The surface covered by the binder in this case spanned helices, strands and adjoining loops of a DUF2507 domain-containing protein from Ligilactobacillus saerimneri. It presented a mixture of aromatic, aliphatic, polar and charged side chains.

Target sequence: MHKELIEQALAHPELGSTLGYELIRDMLLPSIVGEDSNFMYWAGKKLAREIALATDEDIFSFFVAANWGELTRVKSNAHQQKFTLTGPIIALRHQNNSHTPQFLLETGFLAQTIEQQTGLVTEGVLENDTKKNNKISILIQTDPKTPTSDELSPDTTPLAFTALLHPEDK

The binder was an 84-residue miniprotein with two helices, for which no reliable bound position was initially predicted.

Starting sequence: HLTELQKEFAEQSLEQARRQERINRRLLEDARAELDDADDDDDGDDDDDDDDDDAEELREEIRQLEERIEQARQRIERLERLLQ

Co-folded model of the target and the binder:
Amino acid sequence: MHKELIEQALAHPELGSTLGYELIRDMLLPSIVGEDSNFMYWAGKKLAREIALATDEDIFSFFVAANWGELTRVKSNAHQQKFTLTGPIIALRHQNNSHTPQFLLETGFLAQTIEQQTGLVTEGVLENDTKKNNKISILIQTDPKTPTSDELSPDTTPLAFTALLHPEDK
Amino acid sequence: HLTELQKEFAEQSLEQARRQERINRRLLEDARAELDDADDDDDGDDDDDDDDDDAEELREEIRQLEERIEQARQRIERLERLLQ
């Protein structure tokens, strides 16, 4: 069911707009659920459970297609991965002086995606940044000693999102 | 009095806060051990301008980790009361 929604959205790019996205995400949702920033983090995790992206390329392509920004991994070790978000949408939202609530959806989505891919307890931190560089830093912290589901396999079929972008690629 | 969706959100938030505290405590232990290895008994006892950049980075990281741990503990306490 969710795959079909994504396919329809990708087939009709003219239906997406920055205004509609910002009205729902930054104005309507906070007025309904409250301005508690942790709600958006949880919501991002919920989305990631439903859109189980398979690979790094799927993640990066999904961020662009969703207009969440251009995601880049800049550092990685056994406990931590550091990502940056850049691009025009980041600059616009960053300039509005509403940093933390506006990017926790992406942070939660990324943390849950990586937790599902590694099988290890993983949480994300939206690092404090400055308006100077129009760049958001997301720190993903993994606990290599705490598996999430040693005895359970995910029922979710991973989504090869890049294949959906190019269904006729031969 | 909580709805079912509010209860699910609170339970997930509690689990997230507990995970965050555990991870940050582990990172804090690592940062403190690394600071001990960096040792501040090098030359340059002039505090004005001759900072050891590696040690200063570690001290700032430790401060941030300690703050995150305290925030997580306060959040856990609030959520546990809410879910009673």

All structures were computed, and each effect was judged by comparing predicted interfaces, not by measurement. Each candidate carried substitutions in the reference, the best binder design up to that point.

## Candidate 1

The Q16M/N24G variant was predicted to perform on par with the starting design, which remained the reference. Both substitutions removed amides from the binder's first helix, but neither design docked convincingly, leaving no contacts to compare.

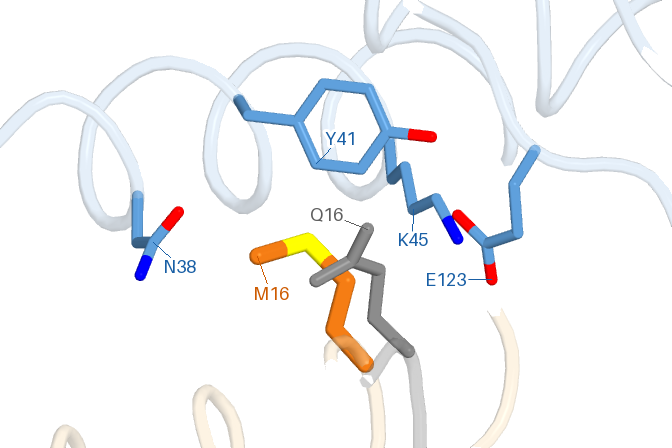
Q16M near target Asn38, Tyr41 and Glu123, with the old side chain gray, the new one orange and target residues blue. These views use one predicted model apiece and draw its polar contacts as dashes; the text goes by what most predictions agree on, which may be fewer bonds.

## Candidate 2

The L5F/Q12E/Q20M/R22Q variant was predicted to bind more tightly and became the reference. The first helix now settled onto the target. Binder Phe5 lay against target Phe39 and Trp42, a natural pairing of aromatic rings, and binder Glu12 also met Trp42. Further along, binder Met20 rested on target Glu123, and binder Gln22 hydrogen-bonded to target Thr146. No single substitution could be credited.

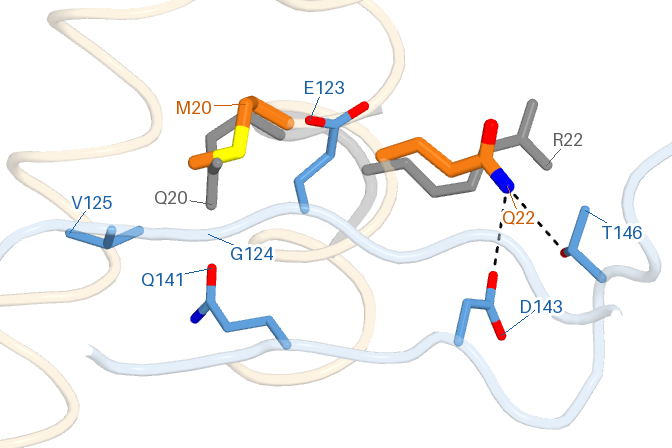
Q20M and R22Q with target Glu123, Val125, Asp143 and Thr146.

## Candidate 3

With E4P/Q6E/A38L/D39Q, predicted affinity increased, and the substitutions were kept. None of these first-helix positions held a lasting contact with the target before or after. Binder Met20 newly reached target Val125, a favorable nonpolar pairing, but any link to the substitutions was indirect.

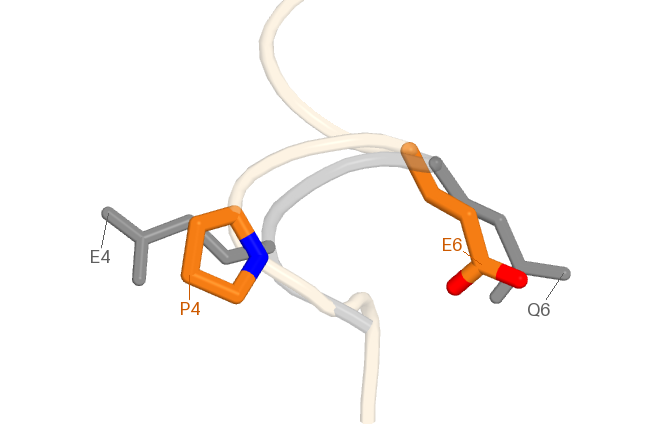
E4P and Q6E, with no target residue close enough to draw.

## Candidate 4

The E8D/F9L/R75H variant looked like a worse binder in the prediction and was dropped. Binder Glu8 had touched target Trp42 and formed a salt bridge with Lys46; the shorter aspartate did neither. Binder Phe9 had spanned target Asn38, Phe39 and Trp42, whereas leucine retained only Phe39. Binder Phe5 also left Trp42, so uncovering that ring was a plausible cost.

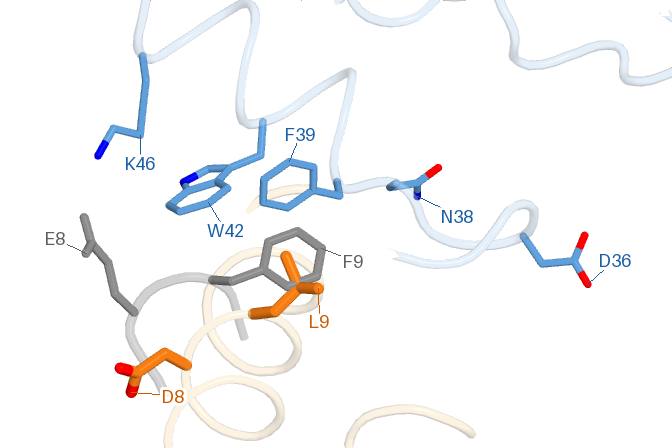
F9L and E8D with target Phe39, Trp42 and Lys46.

## Candidate 5

The Q16Y/R68F variant was predicted to perform far worse and was discarded. Binder Gln16 had hydrogen-bonded to target Asn38 and lain against Tyr41 and Glu123, while binder Arg68, on the second helix, had touched target Val125. With both aromatic replacements, no dependable binding mode remained to show why.

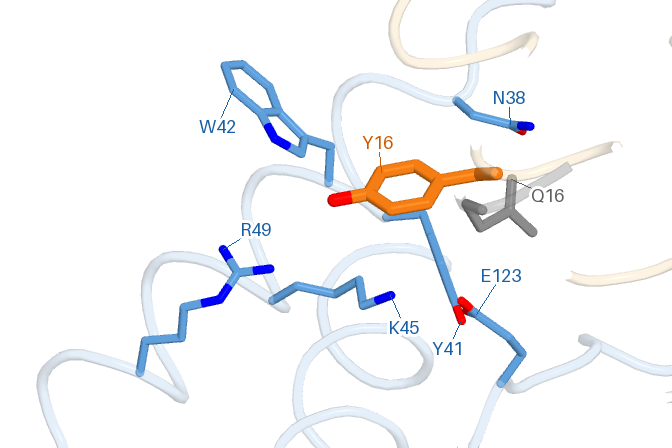
Q16Y with target Asn38, Tyr41 and Glu123.

## Candidate 6

The F5Y/F9L/L65N/R75K variant was predicted to bind about as tightly as the reference, which stood. Binder Tyr5 kept target Phe39 but lost Trp42, while binder Leu9 this time reached both rings, perhaps explaining the tolerance. Binder positions 65 and 75 had made only glancing contacts.

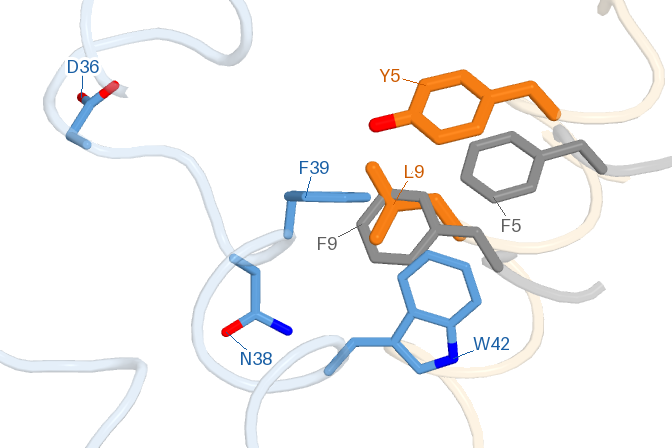
F9L and F5Y with target Phe39 and Trp42.

## Candidate 7

With F5Q/E12Q, predicted affinity decreased, and the pair was set aside. Binder Gln5 gave up the phenylalanine's contacts with target Phe39 and Trp42. Binder Glu12 had hydrogen-bonded to Trp42 and paired with target Arg49; neutral glutamine merely grazed the tryptophan. Either loss could have mattered.

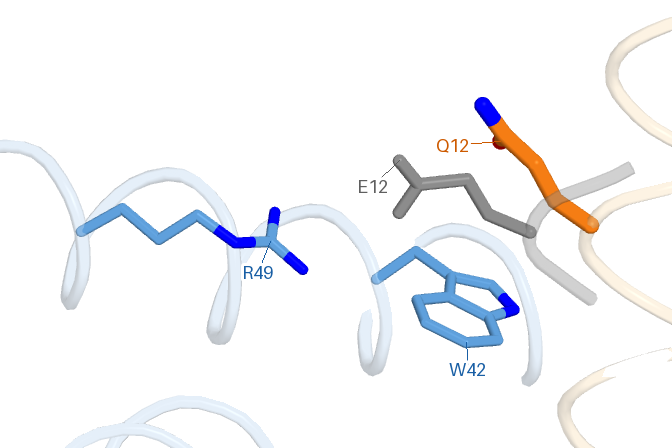
E12Q with target Trp42 and Arg49.

## Candidate 8

The F5K/Q22H/R26Y/L27Y variant looked like a far worse binder, with no reliable docking predicted, and was dropped. It placed a charge beside the target's aromatic rings and replaced binder Gln22, which had hydrogen-bonded to target Asp143 and Thr146. It also removed binder Arg26, the salt-bridge partner of Asp143, and enlarged binder Leu27, which had fitted against target His79, Gln80 and Gln141. These effects could not be separated.

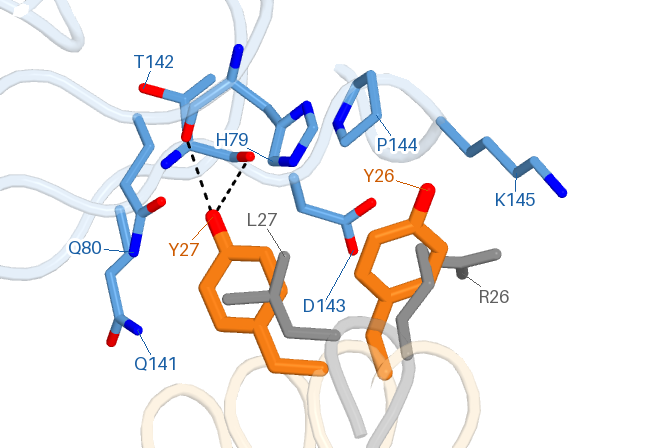
L27Y and R26Y with target His79, Gln80, Gln141 and Asp143.

## Candidate 9

The Q16Y/D41G/D54R variant was predicted to perform far worse and was discarded. Binder Asp41 and Asp54 had lain outside the interface, yet the complex again lost definition. Suspicion fell on replacing binder Gln16 beside target Asn38 in this background, although that substitution was not isolated.

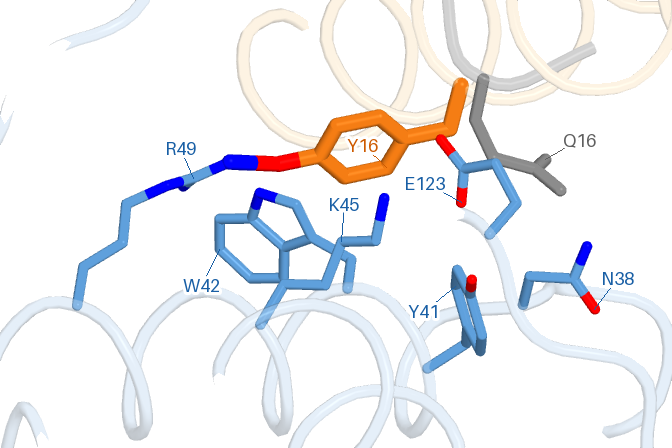
Q16Y with target Asn38, Tyr41, Trp42 and Glu123.

## Candidate 10

The R19K/R75D variant was predicted to bind less tightly and was not kept. Binder Arg19 had formed salt bridges with target Glu115 and Glu123 and a hydrogen bond to the Thr122 backbone. Lysine stayed against target Val121 and Glu123 but paired with Asp150 instead, suggesting that arginine's branched head mattered beyond its charge. Binder Asp75 also lost a faint contact with target Asn38.

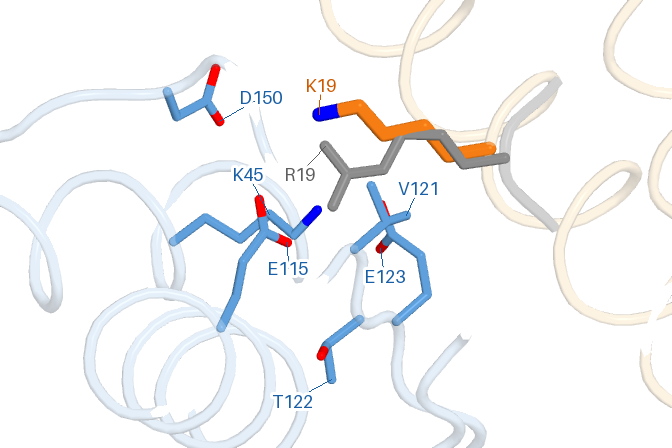
R19K with target Glu115, Thr122, Glu123 and Asp150.

## Candidate 11

With E8L/E12D/N24L, predicted affinity fell sharply and no trustworthy complex emerged, so the reference stood. Binder Glu8 and Glu12 had both touched target Trp42 and paired with Lys46 and Arg49, respectively. Binder Asn24 had hydrogen-bonded to target Gln141. Leucine could supply no such polar bonds, and aspartate had less reach, so several losses may have combined.

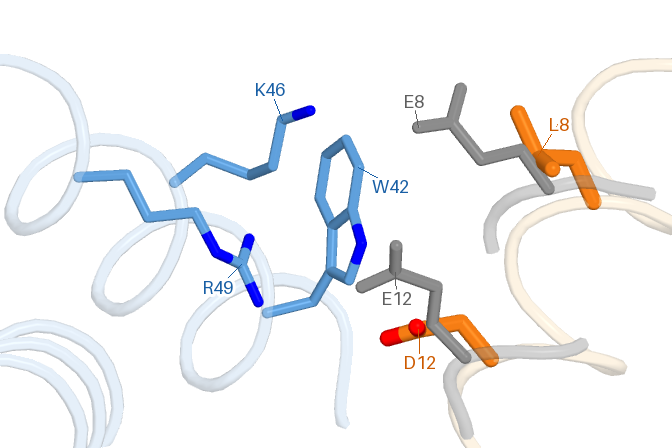
E12D and E8L with target Trp42, Lys46 and Arg49.

## Candidate 12

The E8Q/L65E variant looked like a better binder in the prediction and became the reference. Binder Gln8 relinquished target Trp42 and Lys46, while binder position 65 exchanged a slight touch on target Gln141 for one on Gln80. The contacts did not explain the gain, but the Lys46 salt bridge was evidently dispensable.

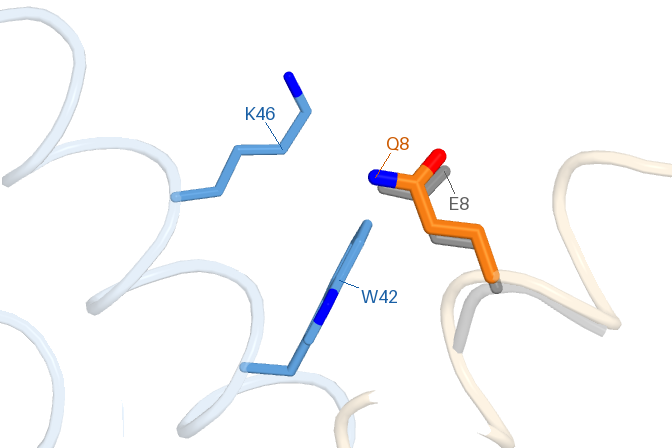
E8Q with target Trp42 and Lys46.

## Candidate 13

The D48G/E65A/R68F variant was predicted to perform better and was adopted. Binder Arg68, by now paired with target Glu127, gave way to a ring lying across target Val125, Leu139 and Gln141. Covering this largely nonpolar strand surface was a plausible benefit, as neither Gly48 in the binder's loop nor Ala65 engaged the target. Binder Ile23 gained target Thr122 and Thr142, while binder Glu12 lost its polar bonds.

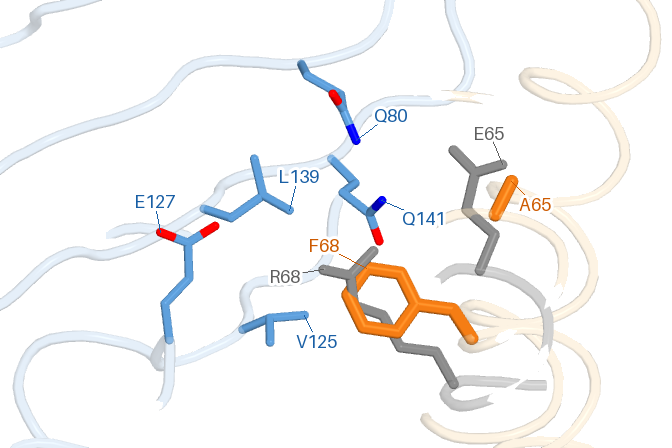
R68F and E65A with target Gln80, Val125, Glu127, Leu139 and Gln141.

## Candidate 14

The R19M/F68L variant was predicted to bind less tightly and was dropped. Binder Met19 preserved contact with target Val121 and Glu123 but could not reproduce arginine's salt bridges or backbone hydrogen bond. The smaller binder Leu68 reached only target Val125. Greasy side chains alone seemed insufficient without the polar head or broad ring.

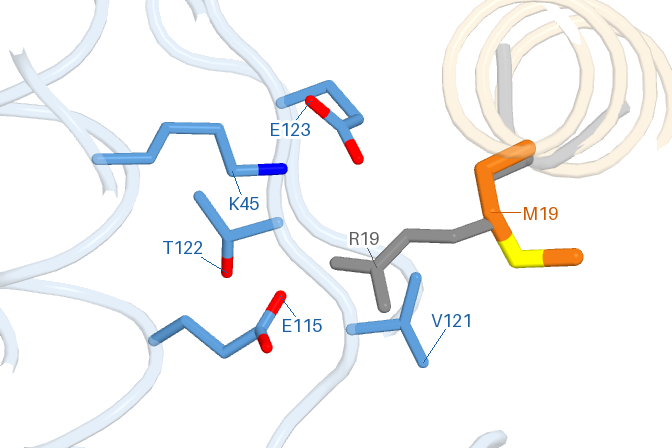
R19M with target Glu115, Val121, Thr122 and Glu123.

## Candidate 15

With Q16Y/E61D, predicted affinity increased, and both substitutions were carried forward. Binder Tyr16 retained target Tyr41 and Glu123 and added a hydrogen bond to the Gly124 backbone. Binder Asp61 lost the glutamate's bond to target Asn77 and only brushed Gln80. Tyrosine was the likelier contributor, although its setbacks in candidates 5 and 9 implied dependence on the surrounding sequence.

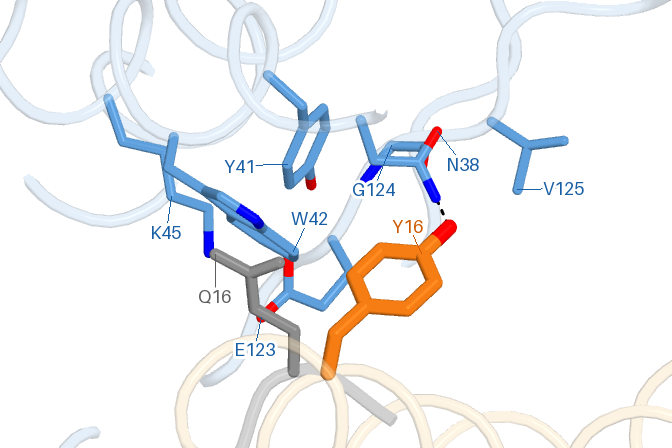
Q16Y with target Tyr41, Glu123 and Gly124.

## Candidate 16

The F5L/Y16Q/D45P/F68R variant looked like a worse binder in the prediction and was set aside. Binder Leu5 lost target Phe39, binder Gln16 lacked the bond to target Gly124, and binder Arg68 traded the nonpolar patch for target Glu127. Binder Pro45, in the loop, made no contact. The result fitted a collective role for the aromatic side chains.

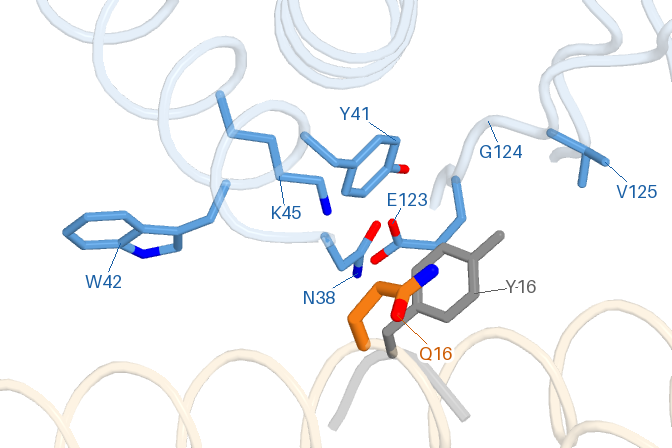
Y16Q with target Tyr41, Glu123 and Gly124.

## Candidate 17

The F9L/Y16N/R19A/I23T variant was predicted to perform far worse and was discarded. On the binder, Leu9 retained only target Trp42, Asn16 only a hydrogen bond to target Glu123, and Ala19 nothing. Binder Ile23 had nestled among target Val121, Thr122, Glu123, Gln141 and Thr142, whereas threonine skimmed Gln141 and Asp143. The binder shifted, probably because so many anchors had shrunk together.

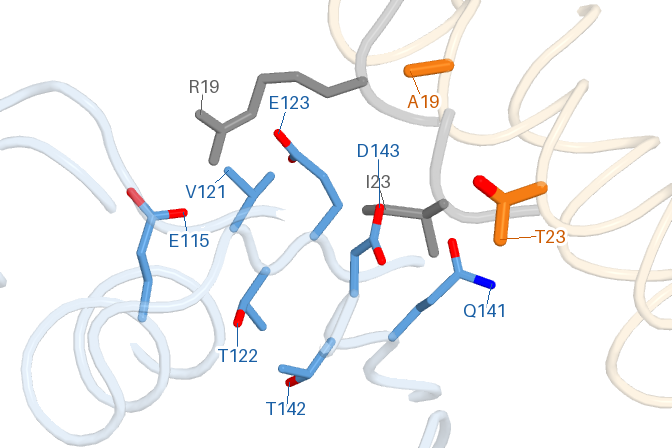
I23T and R19A with target Glu115, Val121, Glu123 and Gln141.

## Candidate 18

The K7R/Q74A/R78E variant was predicted to bind about as tightly as the reference, which stood. Consistent with this, none of these binder positions engaged the target before or after.

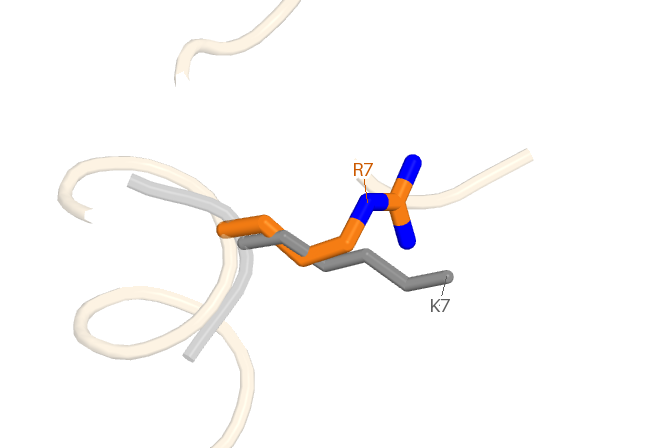
K7R, with no target residue close enough to draw.

## The final design and its target

Candidate 15 was the best overall, with a confidently modelled interface and far better predicted binding than the start. It combined the substitutions of candidates 2, 3, 12, 13 and 15.

Final sequence: HLTPFEKQFAEESLEYARRMEQINRRLLEDARAELDDLQDDDDGDDDGDDDDDDAEELREDIRQAEEFIEQARQRIERLERLLQ

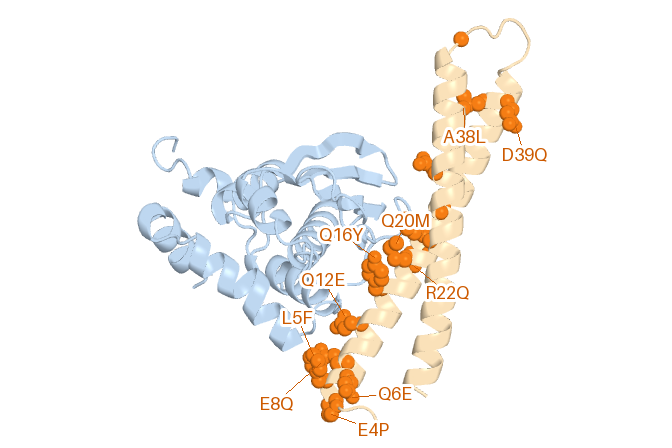
The final complex, with the target pale blue, the binder pale orange and side chains differing from the start as orange spheres.

The predictions favored a long first helix with phenylalanines at binder positions 5 and 9 against the target's Phe39 and Trp42 patch, supported by binder Glu12. At its center they favored Arg19, reaching target Glu115, Glu123 and the Thr122 backbone, with nonpolar Met20 and Ile23 lying on the strands. Binder Gln22, Asn24 and Arg26 supplied polar partners for target Thr146, Gln141 and Asp143, while binder Leu27 and Asp30 met target His79.

In the later backgrounds, the predictions also favored binder Tyr16, bonded to the target's Gly124 backbone, and binder Phe68 over target Val125 and Leu139. Both had accompanied severe setbacks earlier, so neither could be assumed to transfer to another design. The combinations to avoid were those that placed glutamine or lysine at binder position 5, replaced Arg19 even with lysine, or shrank several anchors at once.